Q: How does an antibody grip a surface where greasy side chains lie among arginines and a strand offers its backbone for hydrogen bonding? That is the problem at this site on a bacterial maltose/galactoside acetyltransferase domain-containing protein.

The target is: MELERVNMRDESYQASVQEIHRCGKLCFHINQTEPHSEEGRKLTDELFESPLPEGSVIFPPMQIDLGKNIKIGKNVIINHNLTCMSRGSIEIEDDVMIGPEVALLTANHDFADHWVLLCGKIHIKRNAWIGARAVILPGVTVGENAVVAAGAVVTKDVQANTVVGGNPARVIRRLEV

The starting Fv is: VH: QVQLQESGPGLVKPSETLSLTCTVSGFSITGYFWHWVRQAPGKGLEWLGVIFFRGRTAYNTPFTSRLTISVDTSKNQFSLKLSSVTAADTAVYYCARDRLIYIDHWGQGTLVTVSS VL: EIVLTQSPDFQSVTPKEKVTITCRASQSVEDALHWYQQKPDQSPKLLIKHATTLDSGIPSRFSGSGSGTDFTLTINSLEAEDAATYYCQQSLYTKSTFGQGTKLEIK

Here is the predicted structure of the unmutated complex.
Amino acid sequence: MELERVNMRDESYQASVQEIHRCGKLCFHINQTEPHSEEGRKLTDELFESPLPEGSVIFPPMQIDLGKNIKIGKNVIINHNLTCMSRGSIEIEDDVMIGPEVALLTANHDFADHWVLLCGKIHIKRNAWIGARAVILPGVTVGENAVVAAGAVVTKDVQANTVVGGNPARVIRRLEV
Amino acid sequence: QVQLQESGPGLVKPSETLSLTCTVSGFSITGYFWHWVRQAPGKGLEWLGVIFFRGRTAYNTPFTSRLTISVDTSKNQFSLKLSSVTAADTAVYYCARDRLIYIDHWGQGTLVTVSS
Amino acid sequence: EIVLTQSPDFQSVTPKEKVTITCRASQSVEDALHWYQQKPDQSPKLLIKHATTLDSGIPSRFSGSGSGTDFTLTINSLEAEDAATYYCQQSLYTKSTFGQGTKLEIK
Repeated sequence: MELERVNMRDESYQASVQEIHRCGKLCFHINQTEPHSEEGRKLTDELFESPLPEGSVIFPPMQIDLGKNIKIGKNVIINHNLTCMSRGSIEIEDDVMIGPEVALLTANHDFADHWVLLCGKIHIKRNAWIGARAVILPGVTVGENAVVAAGAVVTKDVQANTVVGGNPARVIRRLEV
Repeated sequence: QVQLQESGPGLVKPSETLSLTCTVSGFSITGYFWHWVRQAPGKGLEWLGVIFFRGRTAYNTPFTSRLTISVDTSKNQFSLKLSSVTAADTAVYYCARDRLIYIDHWGQGTLVTVSS
Repeated sequence: EIVLTQSPDFQSVTPKEKVTITCRASQSVEDALHWYQQKPDQSPKLLIKHATTLDSGIPSRFSGSGSGTDFTLTINSLEAEDAATYYCQQSLYTKSTFGQGTKLEIK
């Protein structure tokens, strides 16, 4: 999979810097507001720049650097302590469950030049289950009904209807459809 | 500290339904794979089926029409029903836990005899 | 369906001998192949997971090797307590299967 190179020295990156600061302030306030309160919901809607779809919930605290780059479907449950680095964008389809302390990392630093981001979209397809403390790396698609075991570091696409685990994650089990 | 205990009738008449329950202690039943395996006298292990997250099941092909595996999370139990039994269904029945990768705990097993 | 075929079905063995048991899968199961020991009138006990990794508390005389379709369980210096039936099991697919078993008896 090919990753987009983003040079943080470029003037065009300044808009991202401003947005990261805005989202950082929003996350700070969300994380100090009573969970599921009206105030918390309004701040969360502002972070994503839209209300969460029907049936979807995200439990604070959270750390999200670019909320507008995240698209969330219906009936999605996201447990506490989500970390998103979403410069490469994130799409979470309907009925996905995300366990606590998951990291969705759409950007990495180029080894030879740390001022260059290597960005790729994370796409979590319908009905997938992401286990606690899993790390999903840039450019990864997690297929429909797939399961990412707790603590897994997912470096490559996860096929639909499979269970993956470990670091780096590999197929553990193939589920019946 | 995980303990699995099979329970149910030790004798079942031909053509009736064999019904067993596995009670799980020391661990929550949710989020794992729960197997039934049997062993006819003097024979090897025969995998019957599994129930896993969201109540999904998979059954060994010869048993697909006769076997039902279910879970009761409020009682921390999962169960097996095998209909239309014959003498060929006489076996020790084991329940087993699979955390995601391999079976790591087995019940003690319970002998079920199918006889008139 | 994945069929696991063990060899031999039965073997009489002398203490301190090296014993090799094989398991062949009808198609690749990668490394999702596990070995269990069952002593008479007991439940099976996990010995080796992921083809090669000893379970906690298993003596180092036991070892496993292989991947894909061909797997081996080795007992490097047999002890009398190792008389048992040994089963391989694949877990790559949710429809799991067991080998037919290999019974070891002491001469």

A: Comparing variants suggests some answers. All structures and binding effects here are computed predictions rather than measurements. Numbering runs sequentially along each chain; antibody residues carry VH or VL.

Q: In the first trial, does VH Phe52Ile gain or lose affinity?

A: It loses predicted affinity, so the starting design stays. The phenylalanine, in CDR-H2, rests against target Leu175. The variant cannot be placed reliably, so a need for the flat ring is only an inference.

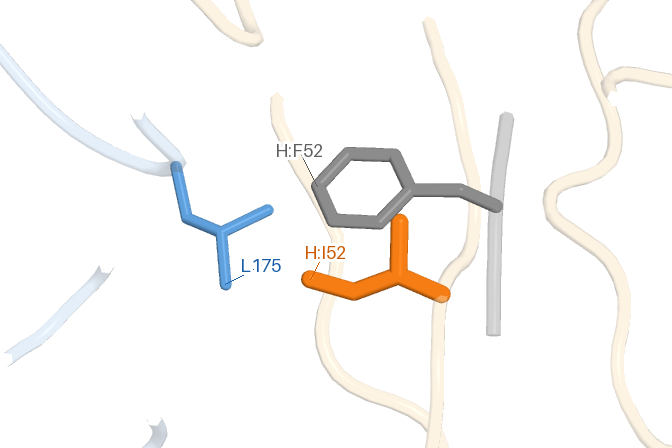
VH Phe52Ile beside target Leu175, with the old side chain gray, the new one orange and target residues blue. Throughout, dashed lines are the polar contacts of just the one model drawn; the description keeps to bonds found in a majority of the models.

Q: Is VL Thr94Ser favourable for binding?

A: It is predicted to be neutral and is not kept. In CDR-L3, serine gives up threonine's packing on target Arg173 but still touches Leu175 and hydrogen-bonds to the backbone of Arg174 and Glu176, which may suffice.

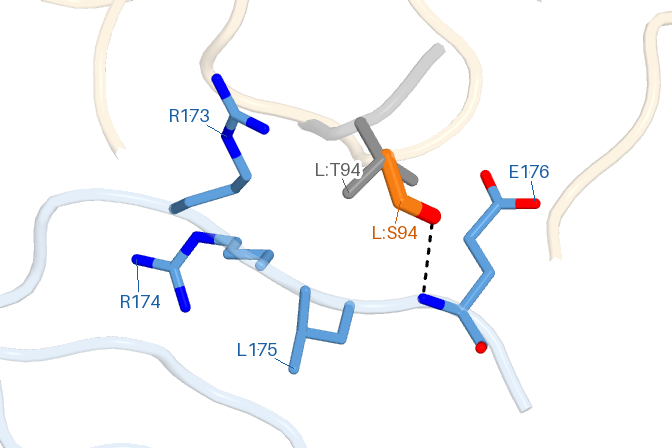
VL Thr94Ser with target Arg173 through Glu176.

Q: Does VL Tyr93Trp reduce affinity?

A: No, modelled affinity seems steady, and tyrosine stays. Either CDR-L3 ring lies against target Arg174. Tryptophan also reaches target Glu176, and its neighbours gain hydrogen bonds there, without evident benefit.

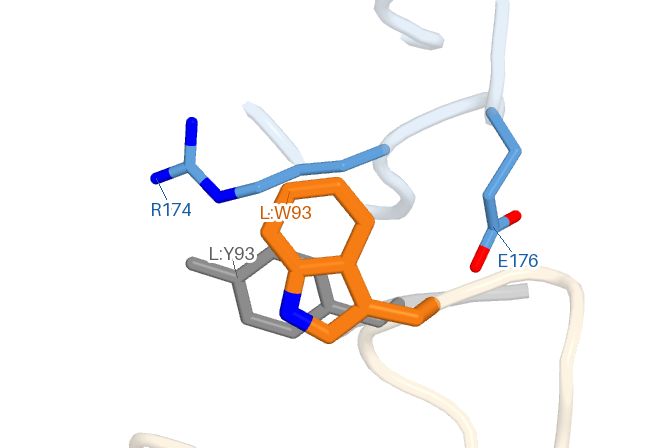
VL Tyr93Trp with target Arg174 and Glu176.

Q: How does VH Phe52Tyr/VL Leu92Trp alter the interaction?

A: The predicted interaction is enhanced, making this the best design so far. VH Tyr52 touches target Leu175 as phenylalanine does. VL Trp92, in CDR-L3, keeps the backbone hydrogen bond with target Arg174 and adds packing on nonpolar Val171 and Ile172. Elsewhere, VH Arg54 loses its hydrogen bond to target Asn127, and VL Glu30 its salt bridge to target Arg174. The new packing may outweigh those losses, but this trial cannot separate the two replacements.

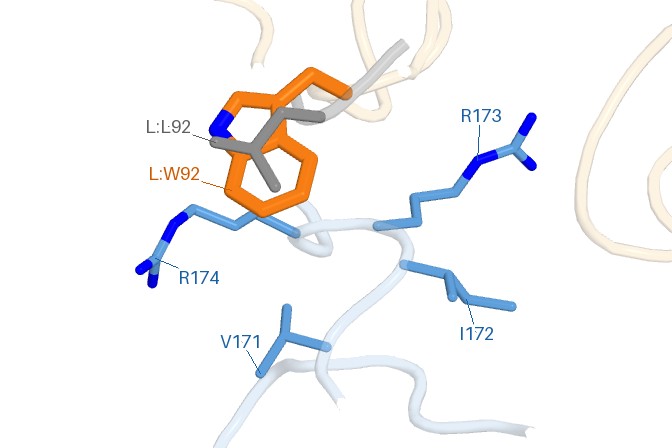
VL Leu92Trp with target Val171 through Arg174.

Q: Does VH Phe53Trp gain or lose affinity?

A: It loses computed affinity and is dropped. This CDR-H2 phenylalanine sits against target Trp129 and Val147. Tryptophan keeps the first contact but trades Val147 for Met97, Asn127 and Ala128, perhaps because the larger ring fits the original spot poorly.

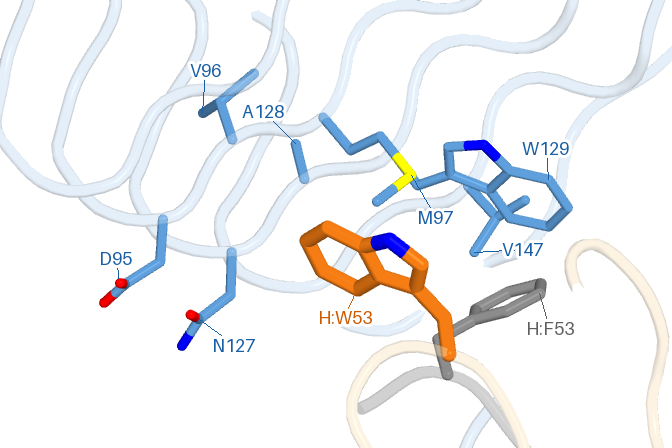
VH Phe53Trp with target Met97, Asn127, Ala128, Trp129 and Val147.

Q: Is VL Ser91Lys a favourable replacement?

A: No, it is predicted to be strongly unfavourable, so serine stays. This CDR-L3 serine hydrogen-bonds through its backbone to target Arg173. The lysine variant has no trustworthy structure, though a long, positive side chain near arginine could bring crowding and repulsion.

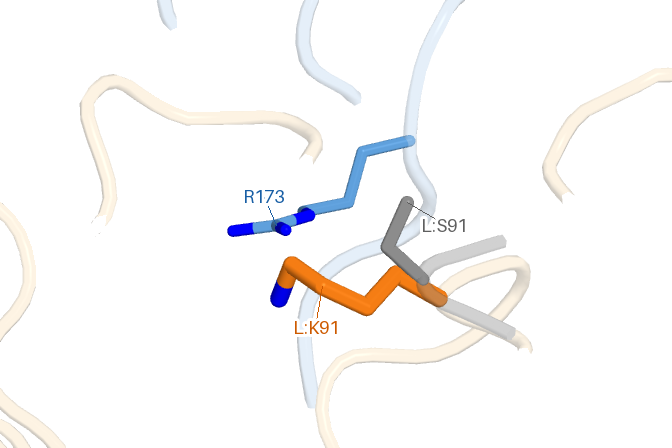
VL Ser91Lys, overlaid on the earlier design's pose, with target Arg173.

Q: Does VH Ile101Glu reduce affinity?

A: No, predicted affinity rises, and the glutamate is carried forward. Both side chains touch target Ile172 from CDR-H3, so the contacts do not explain the gain. A negative charge may suit nearby target Arg170 and Arg173, although no new salt bridge appears.

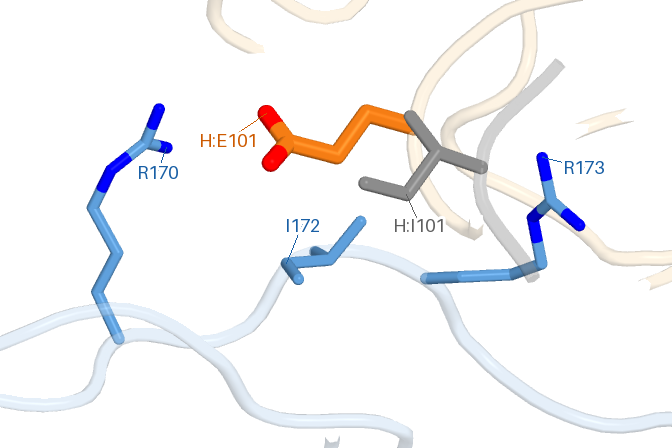
VH Ile101Glu with target Arg170, Ile172 and Arg173.

Q: What does VH Leu100Tyr do to the interaction?

A: It enhances the modelled interaction and joins the best design so far. The CDR-H3 leucine touches only target Ala149. Tyrosine covers Val147, Ala149 and Ala150 and hydrogen-bonds to the Ala150 backbone, while the VH Glu101 backbone gains a bond to target Arg173. These small target side chains plausibly leave room for a ring with a polar tip.

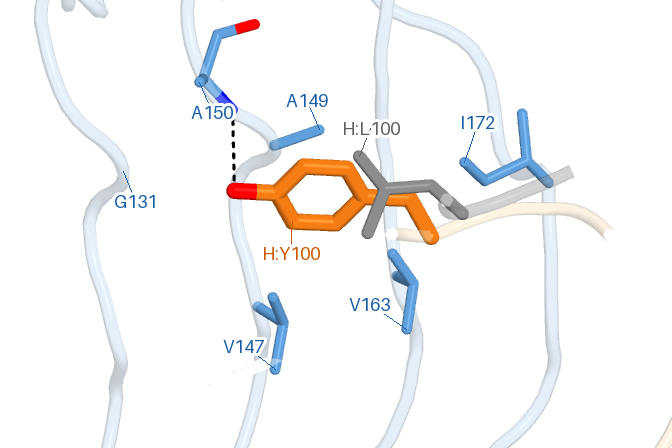
VH Leu100Tyr with target Val147, Ala149 and Ala150.

Q: Is affinity gained or lost with VL Trp92Pro?

A: A large loss is predicted, so tryptophan stays. It lies across target Val171, Ile172 and Arg174 and pairs with the Arg174 backbone. The proline variant yields no dependable placement, but proline lacks both the broad ring and a backbone NH, and either could matter.

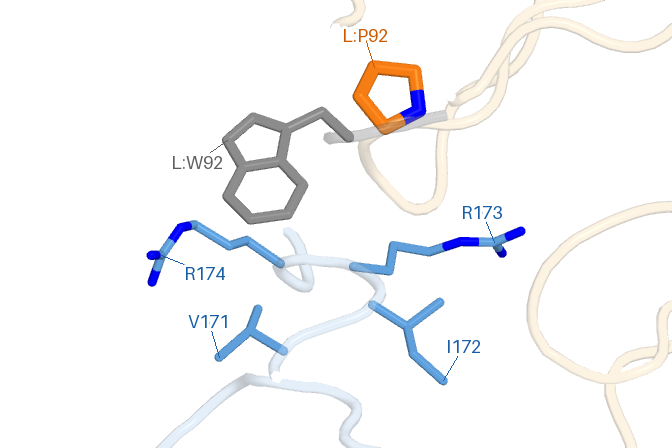
VL Trp92Pro with target Val171 through Arg174.

Q: Would VL Thr94Val be favourable?

A: Yes, the prediction is favourable, and valine is kept. Threonine's hydrogen bonds from its side chain to the backbone of target Arg174 and Glu176 disappear, but the backbone pairing with Arg174 survives, and packing spreads from Leu175 to Arg173 and Glu176. With serine neutral earlier, nonpolar contact seems more useful here than a hydroxyl.

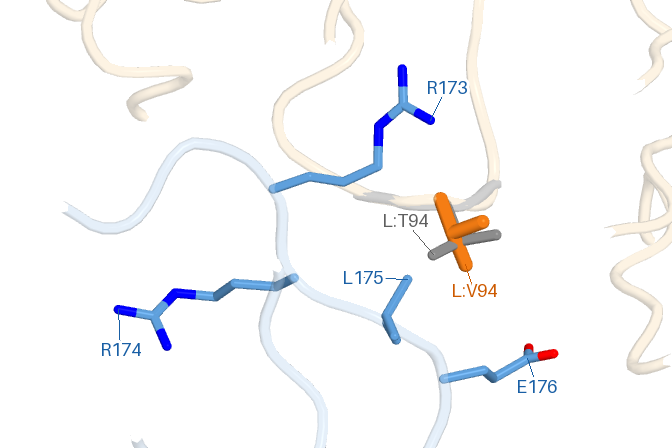
VL Thr94Val with target Arg173 through Glu176.

Q: Does VL Ser91Tyr lower affinity?

A: Yes, computed affinity falls sharply, and serine remains. Tyrosine keeps the backbone bond to target Arg173 and also presses against that residue. However, VH Phe33 loses its contact with that arginine, and VH Tyr100 its bond to target Ala150. Taken with lysine, this suggests there is little room for bulk.

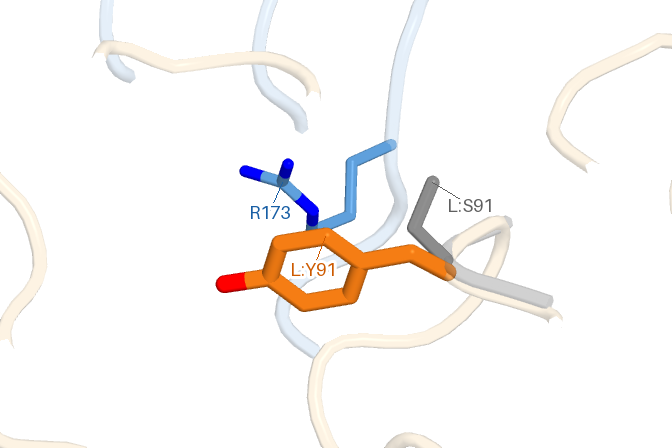
VL Ser91Tyr with target Arg173.

Q: How does VH Tyr52Phe affect the interaction?

A: It leaves the predicted interaction essentially unaltered, so tyrosine stays. Both rings meet target Leu175. The hydroxyl looks dispensable, which points to VL Trp92 as the likelier source of the earlier paired gain.

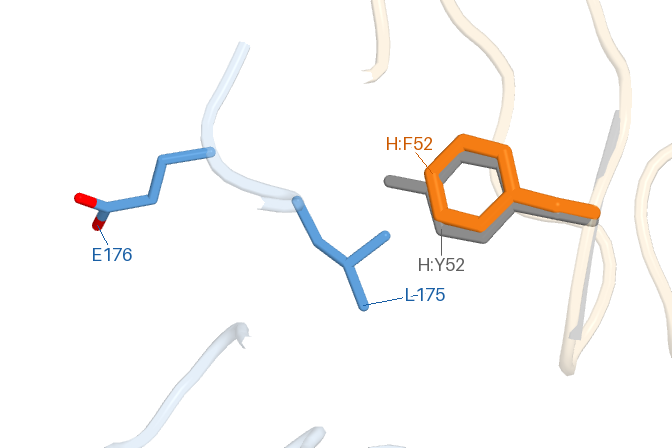
VH Tyr52Phe with target Leu175 and Glu176.

Q: Does VH Arg54Gln gain or lose affinity?

A: Neither; expected affinity is about the same, and arginine is retained. In CDR-H2, glutamine forfeits the salt bridge to target Asp95 but hydrogen-bonds to its backbone and to Asn127, possibly compensating. Both side chains lean on target Met97 and Trp129.

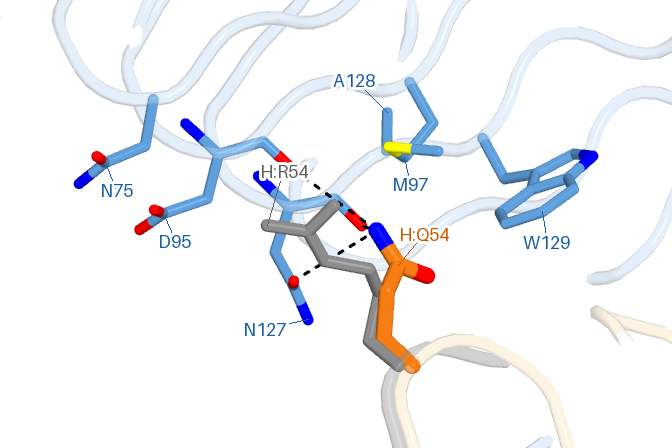
VH Arg54Gln with target Asp95, Met97, Asn127 and Trp129.

Q: Is VL Trp92Phe favourable for binding?

A: No, it is modelled as unfavourable and is set aside. Phenylalanine preserves the backbone bond and the packing on target Val171 and Arg174 but misses Ile172, and VH Arg54 loses contact with target Trp129. The smaller ring apparently covers too little of the strand.

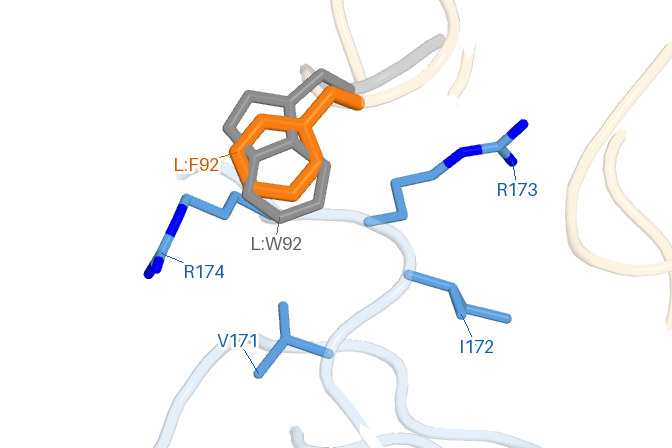
VL Trp92Phe with target Val171 through Arg174.

Q: Which design ranks best overall?

A: The one carrying VH Phe52Tyr/Leu100Tyr/Ile101Glu and VL Leu92Trp/Thr94Val. It is predicted to bind far better than the start, with a confidently modelled interface.

Its sequence is: VH: QVQLQESGPGLVKPSETLSLTCTVSGFSITGYFWHWVRQAPGKGLEWLGVIYFRGRTAYNTPFTSRLTISVDTSKNQFSLKLSSVTAADTAVYYCARDRYEYIDHWGQGTLVTVSS VL: EIVLTQSPDFQSVTPKEKVTITCRASQSVEDALHWYQQKPDQSPKLLIKHATTLDSGIPSRFSGSGSGTDFTLTINSLEAEDAATYYCQQSWYVKSTFGQGTKLEIK

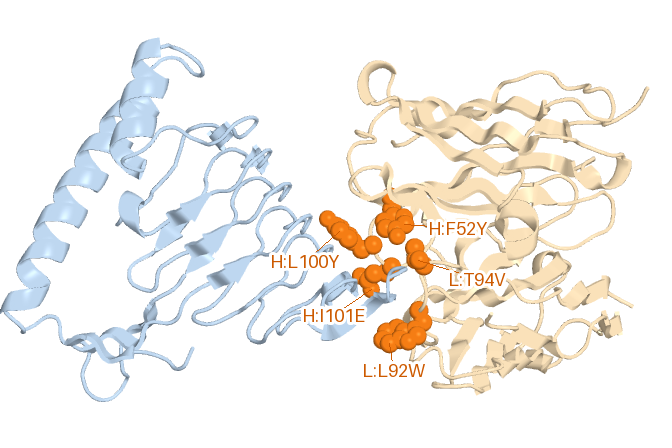
The whole final complex, with the target pale blue, the binder pale orange and side chains that differ from the start as orange spheres.

Q: What does this target want from a binder?

A: The predictions favour a CDR-L3 that pairs with the backbone of target Arg174 and covers the surrounding residues, using a broad tryptophan at VL 92 and a nonpolar valine at VL 94, with a small serine at VL 91. They also favour tyrosine at VH 100, glutamate at VH 101, phenylalanine at VH 53, and either phenylalanine or tyrosine at VH 52. VH Asp98 and VL Asp31 form salt bridges with target Arg173 and Arg170 respectively, though no trial tests them. VH 54 tolerates glutamine, and VL 93 tryptophan.

The predictions weigh most heavily against bulk at VL 91 and proline at VL 92, and also against a smaller ring at VL 92, a larger one at VH 53, or isoleucine at VH 52.